# Recognition of ATP--cobalamin adenosyltransferase by a minibinder

The target was ATP--cobalamin adenosyltransferase from Sulfolobales.

Target sequence: MKWFTGTGDSGKTFVPSEGNVWKYDEVVEALGDLDELNSLLGVVSSLYPEVKEILEEVQNDVFSISSEIAGFDMGFSNTEVEKLEKGIAKLDKELPPLNNFVLPGGSLPASFLHLSRAVCRRAERSVVKLYTQGKAKEVHVKYLNRLSSLLFVLALWVNLKTGHNNVVWKGRAHK

Starting minibinder, 70 residues: QKKVEFTEEQKEFIDETAEAILLALENGNNYKYYIMAFIYGIMYGFPFTKEQFEYAKEKFEEIIKEFKNR

The two are predicted to dock like this:
Amino acid sequence: MKWFTGTGDSGKTFVPSEGNVWKYDEVVEALGDLDELNSLLGVVSSLYPEVKEILEEVQNDVFSISSEIAGFDMGFSNTEVEKLEKGIAKLDKELPPLNNFVLPGGSLPASFLHLSRAVCRRAERSVVKLYTQGKAKEVHVKYLNRLSSLLFVLALWVNLKTGHNNVVWKGRAHK
Amino acid sequence: QKKVEFTEEQKEFIDETAEAILLALENGNNYKYYIMAFIYGIMYGFPFTKEQFEYAKEKFEEIIKEFKNR
Repeated sequence: MKWFTGTGDSGKTFVPSEGNVWKYDEVVEALGDLDELNSLLGVVSSLYPEVKEILEEVQNDVFSISSEIAGFDMGFSNTEVEKLEKGIAKLDKELPPLNNFVLPGGSLPASFLHLSRAVCRRAERSVVKLYTQGKAKEVHVKYLNRLSSLLFVLALWVNLKTGHNNVVWKGRAHK
Repeated sequence: QKKVEFTEEQKEFIDETAEAILLALENGNNYKYYIMAFIYGIMYGFPFTKEQFEYAKEKFEEIIKEFKNR
């Protein structure tokens, strides 16, 4: 009865770290962006299971970031950033040198990885805003920044593995 | 000390989430999925007071802590 207040009915929602807030609050926006990112990673894992292990580990880390923004103590640390850096280095060793700007695309899973990279960059902007307000940690921002790099490199790697060439932007000087 | 009261639906949500977390830990599955499902359930489903949330949070964190100490 006392929990029957209709708080959701007024366009407000509860965010554990913020209490009752408007549904468009900056914390709600960041959590929504992170949720969209994780959903896209799930699409890629379904389309190309060879990357499932790495993407599920990333999804777990993104859940930790989201949980900490919401108020849980998850112990998120620079260790998770270092794992991304190692993953980038490992993938990079398998790629030919990249000398030109690459257009997003190729295979379907690589195309979704490029989309995931764009969504990751938007989520990073939302989390940076929270960080400047003391509502997120520097390591959250660092992780998302590094994750966008991983998703780019992974998209190139997936095209290589599936026999699709990465499309090179030729620019006007190509003529 | 002030007691925190819950509806039957709130109790069920907490208990089901706690069971899911423990089962995930025991099977080596991703327990963090259930933490996020709980957070979204509160945000978009049915409200908790801050005191109710803190109770649930402490319950889930204790389950995780006890399992990791095994």

All structures and effects on binding came from computational predictions of the interface, and none was measured.

## The binder's second helix and its neighbours

The first trial put glycine in place of the binder's Ile42, leucine in place of Met43 and leucine in place of Lys57. On the second helix, Ile42 had rested on target Phe14, while Met43 met target Val15, Val28 and Leu31 and hydrogen-bonded through its backbone to Thr13. Lys57, on the third helix, lay against target Phe72. In the prediction, these mutations likely disfavored complex formation. No reliable binding geometry emerged, perhaps because glycine removed hydrophobic surface and loosened the helix.

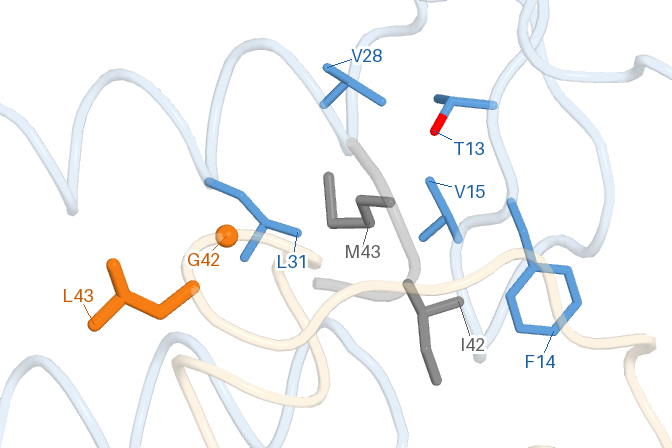
Leucine in place of Met43 and glycine in place of Ile42, overlaid on the earlier pose near target Phe14, Val15 and Leu31, with old side chains gray, new ones orange and target residues blue. In every panel, a dashed line is a polar contact in that particular model; the text goes by what most predictions agree on, which may be fewer bonds.

The second trial put lysine in place of Tyr40 and leucine in place of Gly45. Tyr40 had touched target Asp35 and hydrogen-bonded to the backbone of target Leu31, whereas Gly45 had no steady partner. For this variant, binding was expected to be on par with the starting design's, and neither mutation was kept. Lys40 formed a salt bridge with Asp35 and Leu45 reached target Thr5, but contacts lost elsewhere may have offset these gains.

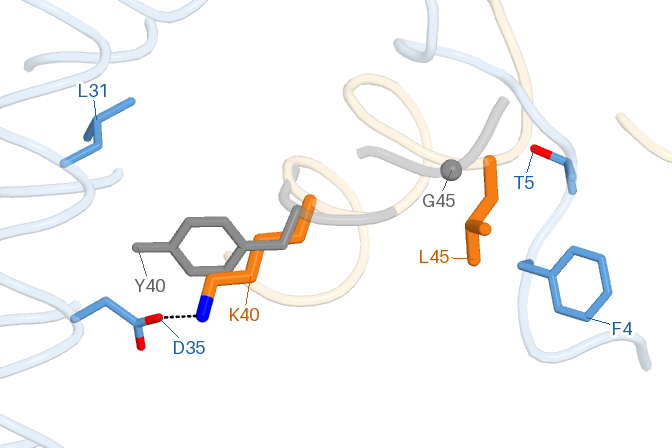
Leucine in place of Gly45 and lysine in place of Tyr40, with target Phe4, Thr5, Leu31 and Asp35.

Next came valine in place of Ile35, arginine in place of Gln52 and asparagine in place of Glu61. Ile35 had leaned on target Phe72 and Met74, Glu61 had hydrogen-bonded to the backbone of target Asp73, and Gln52 had made no lasting contact. Against the starting design, predicted binding was far weaker. The binder could not be placed with confidence. The smaller valine may have left a hydrophobic gap, though its effect was not isolated.

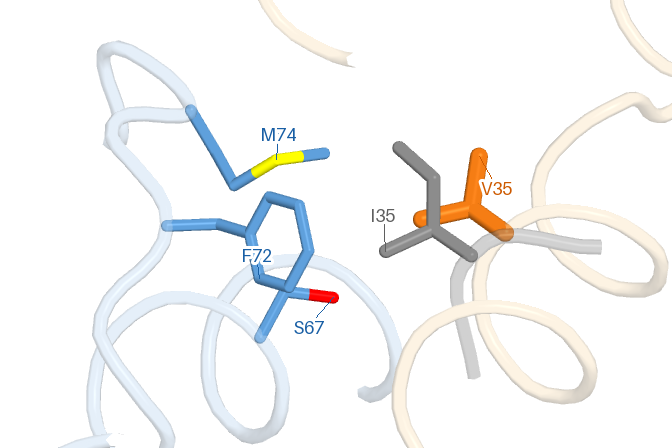
Valine in place of Ile35, overlaid on the earlier pose beside target Ser67, Phe72 and Met74.

## Around target Asp35

The fourth trial put asparagine in place of Tyr40, serine in place of Phe48 and phenylalanine in place of Thr49. Tyr40 had engaged target Leu31 and Asp35, while the two loop residues only grazed target Phe14. The combination appeared to impair modelled binding. The complex was too uncertain to read contacts from, so the cause remained open.

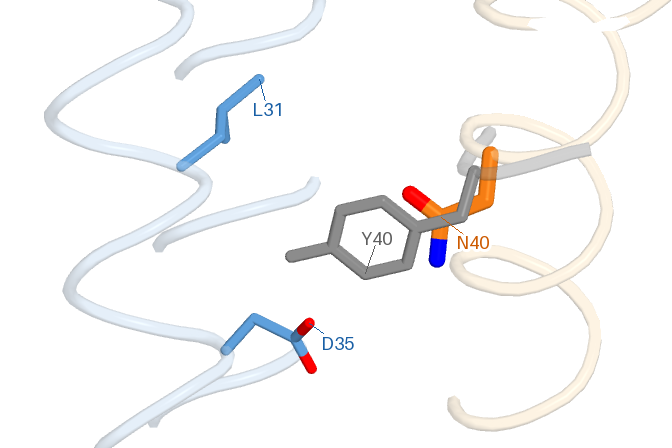
Asparagine in place of Tyr40, with target Leu31 and Asp35.

The fifth trial combined tyrosine in place of Met36 with lysine in place of Tyr40 and leucine in place of Gly45. Met36 had lain across target Phe63, Ser66 and Ser67, one turn from Tyr40 and its partners Leu31 and Asp35, while Gly45 was unengaged. Built from the starting design, this variant was predicted to be much the stronger binder and became the best design so far.

Tyr36 retained Phe63 and Ser66 as neighbours and hydrogen-bonded to Asp35, which also formed a salt bridge with Lys40. Leu45 met target Phe4 and Thr5, and its backbone bonded to Thr5 and Thr7. Only Tyr36 distinguished this variant from that of the second trial, so it accounted for the gain in this setting. Its ring probably preserved nonpolar contact while delivering a hydroxyl to the carboxylate.

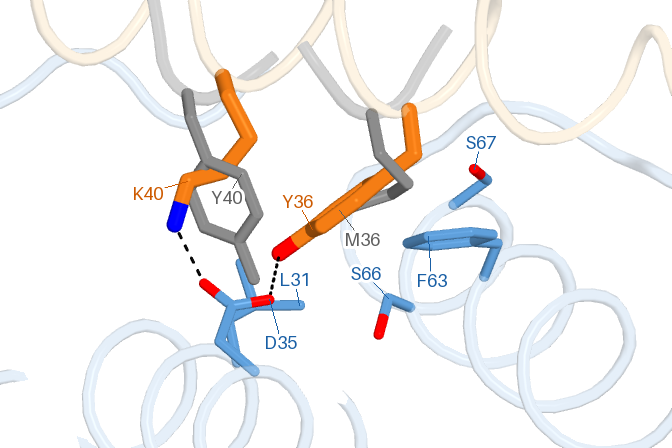
Tyrosine in place of Met36 and lysine in place of Tyr40, with target Asp35, Phe63 and Ser66.

The sixth trial put isoleucine in place of Lys40, aspartate in place of Leu45 and tryptophan in place of Phe53. On the target, Lys40 had paired with Asp35, Leu45 had held Phe4, Thr5 and Thr7, and Phe53 had covered Pro16, Gly71 and Phe72. As computed, the mutations likely disfavored complex formation by a wide margin. Ile40 found no steady partner and Asp45 merely brushed the threonines, although Trp53 reached target Phe14, Pro16 and Phe72. Losing the salt bridge and backbone bonds was a plausible cause.

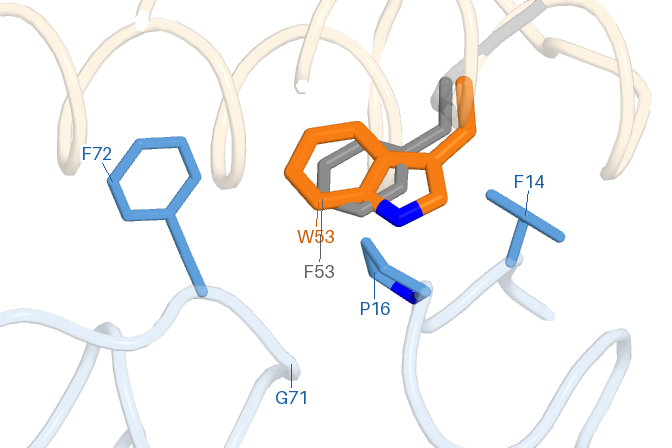
Tryptophan in place of Phe53, with target Phe14, Pro16, Gly71 and Phe72.

The seventh trial introduced serine in place of Tyr36 and tyrosine in place of Lys57. Tyr36 had linked target Asp35, Phe63 and Ser66, while Lys57 had touched target Phe72 and bonded to the Gly71 backbone. Binding was expected to be far weaker than that of the best design so far. No dependable arrangement was found. Serine was presumably too short to do the ring's work, but the loss of Lys57 could also have mattered.

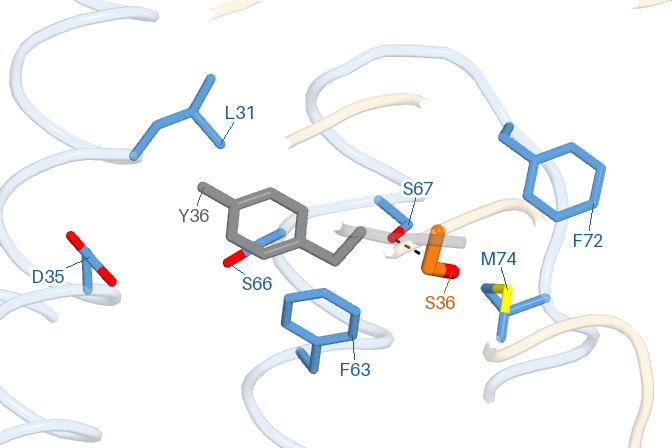
Serine in place of Tyr36, with target Asp35, Phe63, Ser66 and Ser67.

## The target's Thr5 loop and Ser67 surface

The eighth trial put phenylalanine in place of both Tyr31 and Leu45. Tyr31 had only skimmed target Met74, whereas Leu45 had engaged target Phe4, Thr5 and Thr7. Compared with the best design so far, predicted binding was weaker. Phe31 remained peripheral, and Phe45 kept only the backbone bond to Thr5, suggesting that a rigid ring fitted this loop less well than leucine.

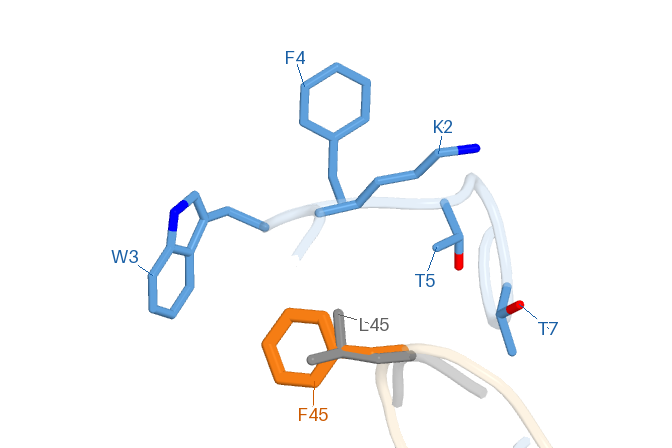
Phenylalanine in place of Leu45, with target Phe4, Thr5 and Thr7.

The ninth trial used leucine in place of Ile39 and tyrosine in place of Pro47. Ile39 had sat against target Ser67 and Ala70, and Pro47 against target Thr7. The pair appeared to impair computed binding severely. Leu39 lost Ala70, Tyr47 met target Phe14 as binder Ile42 lost it, and the backbone bonds of Leu45 disappeared. Proline may have held that stretch of the binder in shape, although poorer fit at position 39 was also possible.

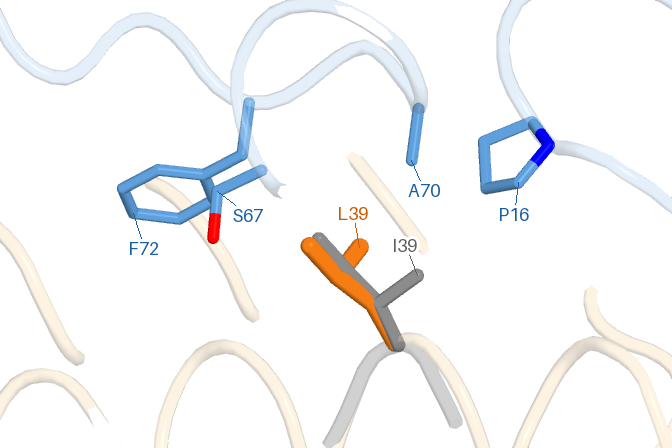
Leucine in place of Ile39, with target Pro16, Ser67, Ala70 and Phe72.

## The rim near target Asn60 and Phe72

The tenth trial put arginine in place of Tyr33 and lysine in place of Glu61, which had touched target Phe63 and Phe72, respectively. Made from the best design so far, the variant was predicted to be the stronger binder, and both mutations were carried forward. The new residues kept the same partners, so contacts did not explain the gain. Added positive charge may have complemented acidic target residues such as Asp61 and Asp73.

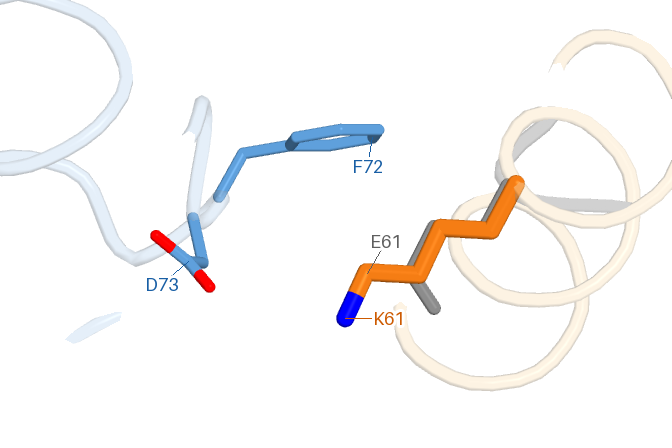
Lysine in place of Glu61, with target Phe72 and Asp73.

The eleventh trial made a single mutation, serine in place of Asn30, a loop residue that had rested against target Asn60. By prediction, it likely favored complex formation, and it was retained. Ser30 still touched Asn60, and binder Lys32 now did too. The smaller side chain may have let this edge settle closer to the target.

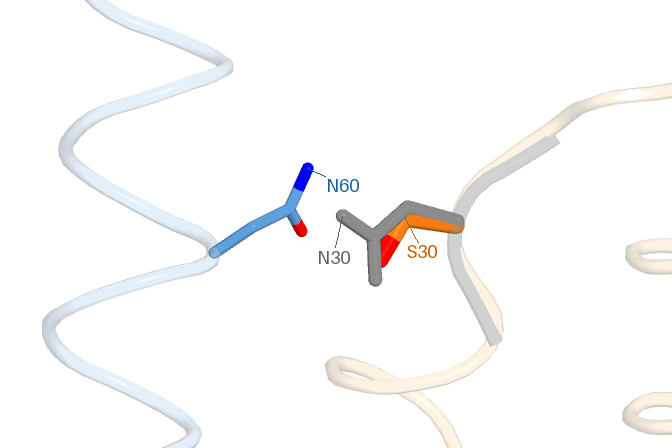
Serine in place of Asn30, with target Asn60.

The twelfth trial put glutamine in place of that Ser30, opposite target Asn60. For the glutamine variant, expected binding was far weaker than for the best design so far. Gln30 made only glancing contact with Asn60. Since serine, asparagine and glutamine are all polar and uncharged, their order suggested that a short side chain mattered here.

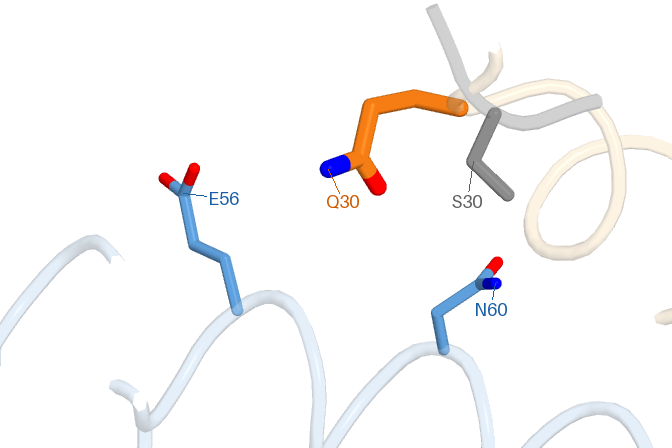
Glutamine in place of Ser30, with target Glu56 and Asn60.

## The central helical face

The thirteenth trial put tryptophan in place of Ile39, the partner of target Ser67 and Ala70, and arginine in place of Lys40, the partner of target Asp35. Relative to the best design so far, modelled binding was much weaker. Arg40 preserved the salt bridge, and Trp39 added target Leu31 and Ser66 as well as a hydrogen bond to Ser67. However, binder Tyr36 no longer pressed against Asp35, and Ser30 lost target Asn60. The bulkier pair may have pushed neighbouring contacts apart.

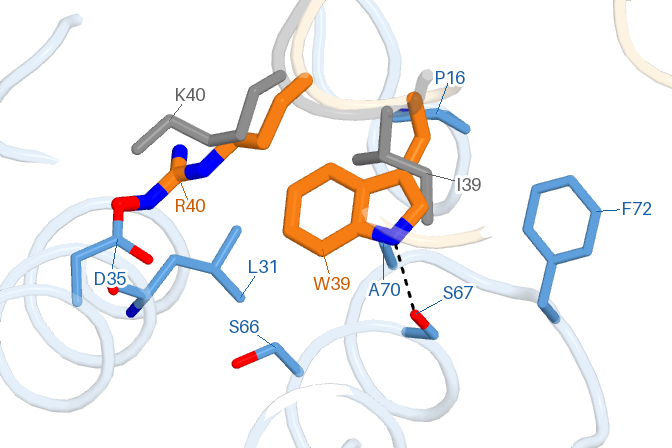
Tryptophan in place of Ile39 and arginine in place of Lys40, with target Leu31, Asp35, Ser67 and Ala70.

The fourteenth trial brought tyrosine in place of Ser30, lysine in place of Tyr36 and leucine in place of Tyr44. On the target, Ser30 had met Asn60, Tyr36 had met Asp35, Phe63 and Ser66, and Tyr44 had met Lys23. Together the mutations appeared to impair predicted binding greatly, leaving no trustworthy binding mode. Bulk at position 30 and loss of the ring at 36 were both plausible causes, but could not be separated.

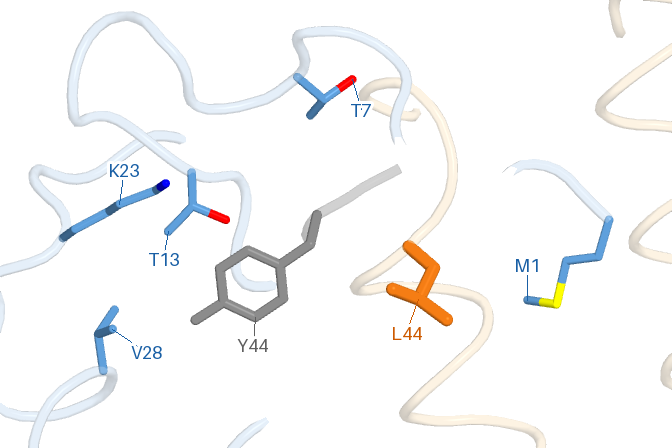
Leucine in place of Tyr44, overlaid on the earlier pose near target Thr13, Lys23 and Val28.

## From the target's amino terminus to Asp35

The fifteenth trial put valine in place of Phe46, which had lightly brushed target Lys2, Thr5 and Thr7. Derived from the best design so far, the variant was predicted to bind neither more strongly nor more weakly, and was not adopted. Val46 grazed Thr7, and a salt bridge between binder Glu9 and target Lys2 vanished. Neither the ring nor that bridge seemed essential.

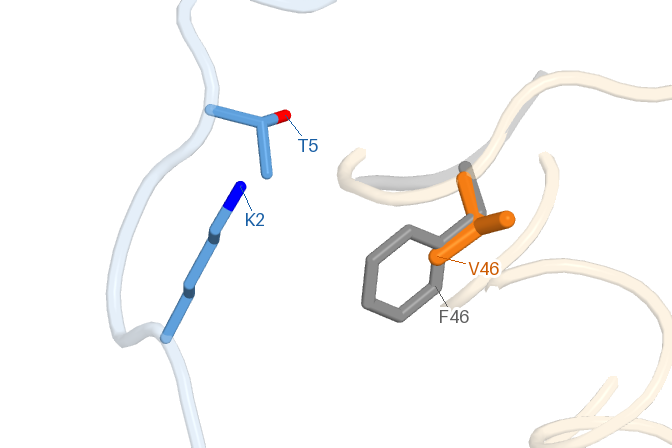
Valine in place of Phe46, with target Lys2 and Thr5.

The sixteenth trial put lysine in place of Leu45 and leucine in place of Phe46. Leu45 had held target Phe4, Thr5 and Thr7, with Phe46 at the fringe of the same loop. As modelled, the pair likely favored complex formation, and both were kept. Lys45 preserved the backbone bonds and lay against target Met1 and Trp3, while Leu46 also reached Met1. Lysine's long, flexible chain may have suited these nonpolar groups, though neither mutation was tested alone.

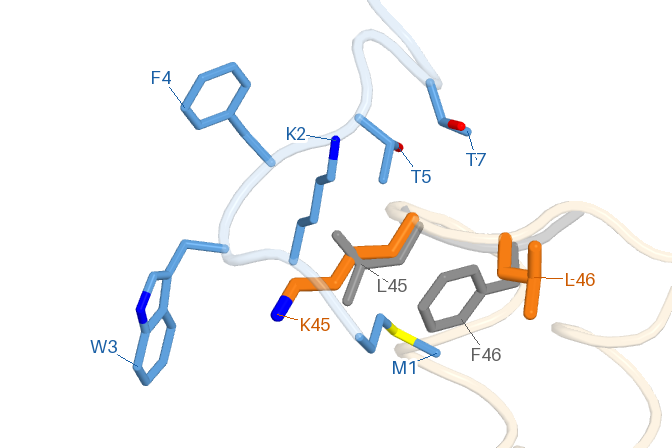
Lysine in place of Leu45 and leucine in place of Phe46, with target Met1, Trp3, Thr5 and Thr7.

The seventeenth trial restored tyrosine in place of Arg33, methionine in place of Tyr36 and tyrosine in place of Lys40. Arg33 had touched target Phe63, and the other two had shared target Asp35. Binding was expected to be weaker than that of the best design so far. The restored residues resumed their original contacts, offering Asp35 neither a hydrogen bond nor a salt bridge, which probably contributed to the decline.

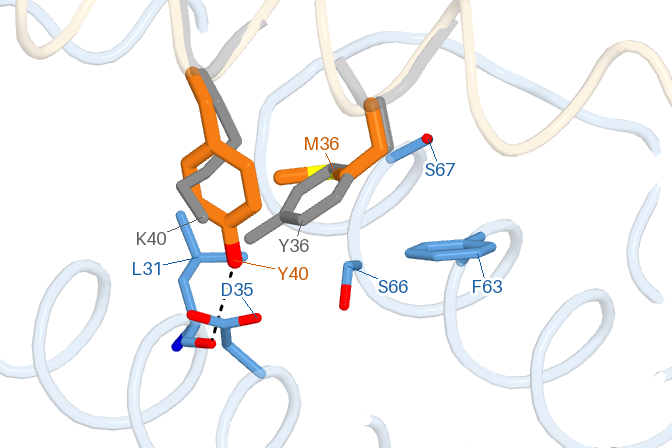
Methionine in place of Tyr36 and tyrosine in place of Lys40, with target Leu31, Asp35 and Phe63.

## The interface as a whole

The best design overall came from the sixteenth trial: QKKVEFTEEQKEFIDETAEAILLALENGNSYKRYIYAFIKGIMYKLPFTKEQFEYAKEKFKEIIKEFKNR

It differed from the start by Ser30, Arg33, Tyr36, Lys40, Lys45, Leu46 and Lys61. Its predicted binding was far stronger, and its interface was modelled with confidence.

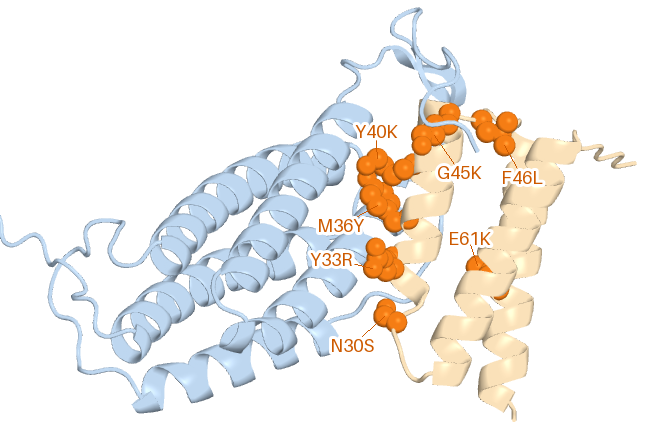
The final complex, with the target pale blue, the binder pale orange and side chains that differ from the start as orange spheres.

The predictions favored a helix that addressed target Asp35 with tyrosine at binder position 36 and lysine at 40. Nonpolar binder residues surrounded this pair: Ile35 on target Phe72 and Met74, Ile39 on Ser67 and Ala70, Ile42 on Phe14, and Met43 on Val15 and Leu31. The binder's Phe53, Lys57 and Phe60 also gathered around Phe72, though none of these supporting positions was tested alone.

At the edges, the predictions favored a small polar serine at position 30, which hydrogen-bonded to target Asn60 in the final model, and positive residues at 33 and 61, taken together. They also favored lysine at 45 paired with leucine at 46, with the backbone bonds to target Thr5 and Thr7 intact.

They disfavored a longer side chain at 30, as well as combinations that removed Tyr36 or Pro47, enlarged both 39 and 40, trimmed Ile35 or Ile42, or placed aspartate or phenylalanine at 45.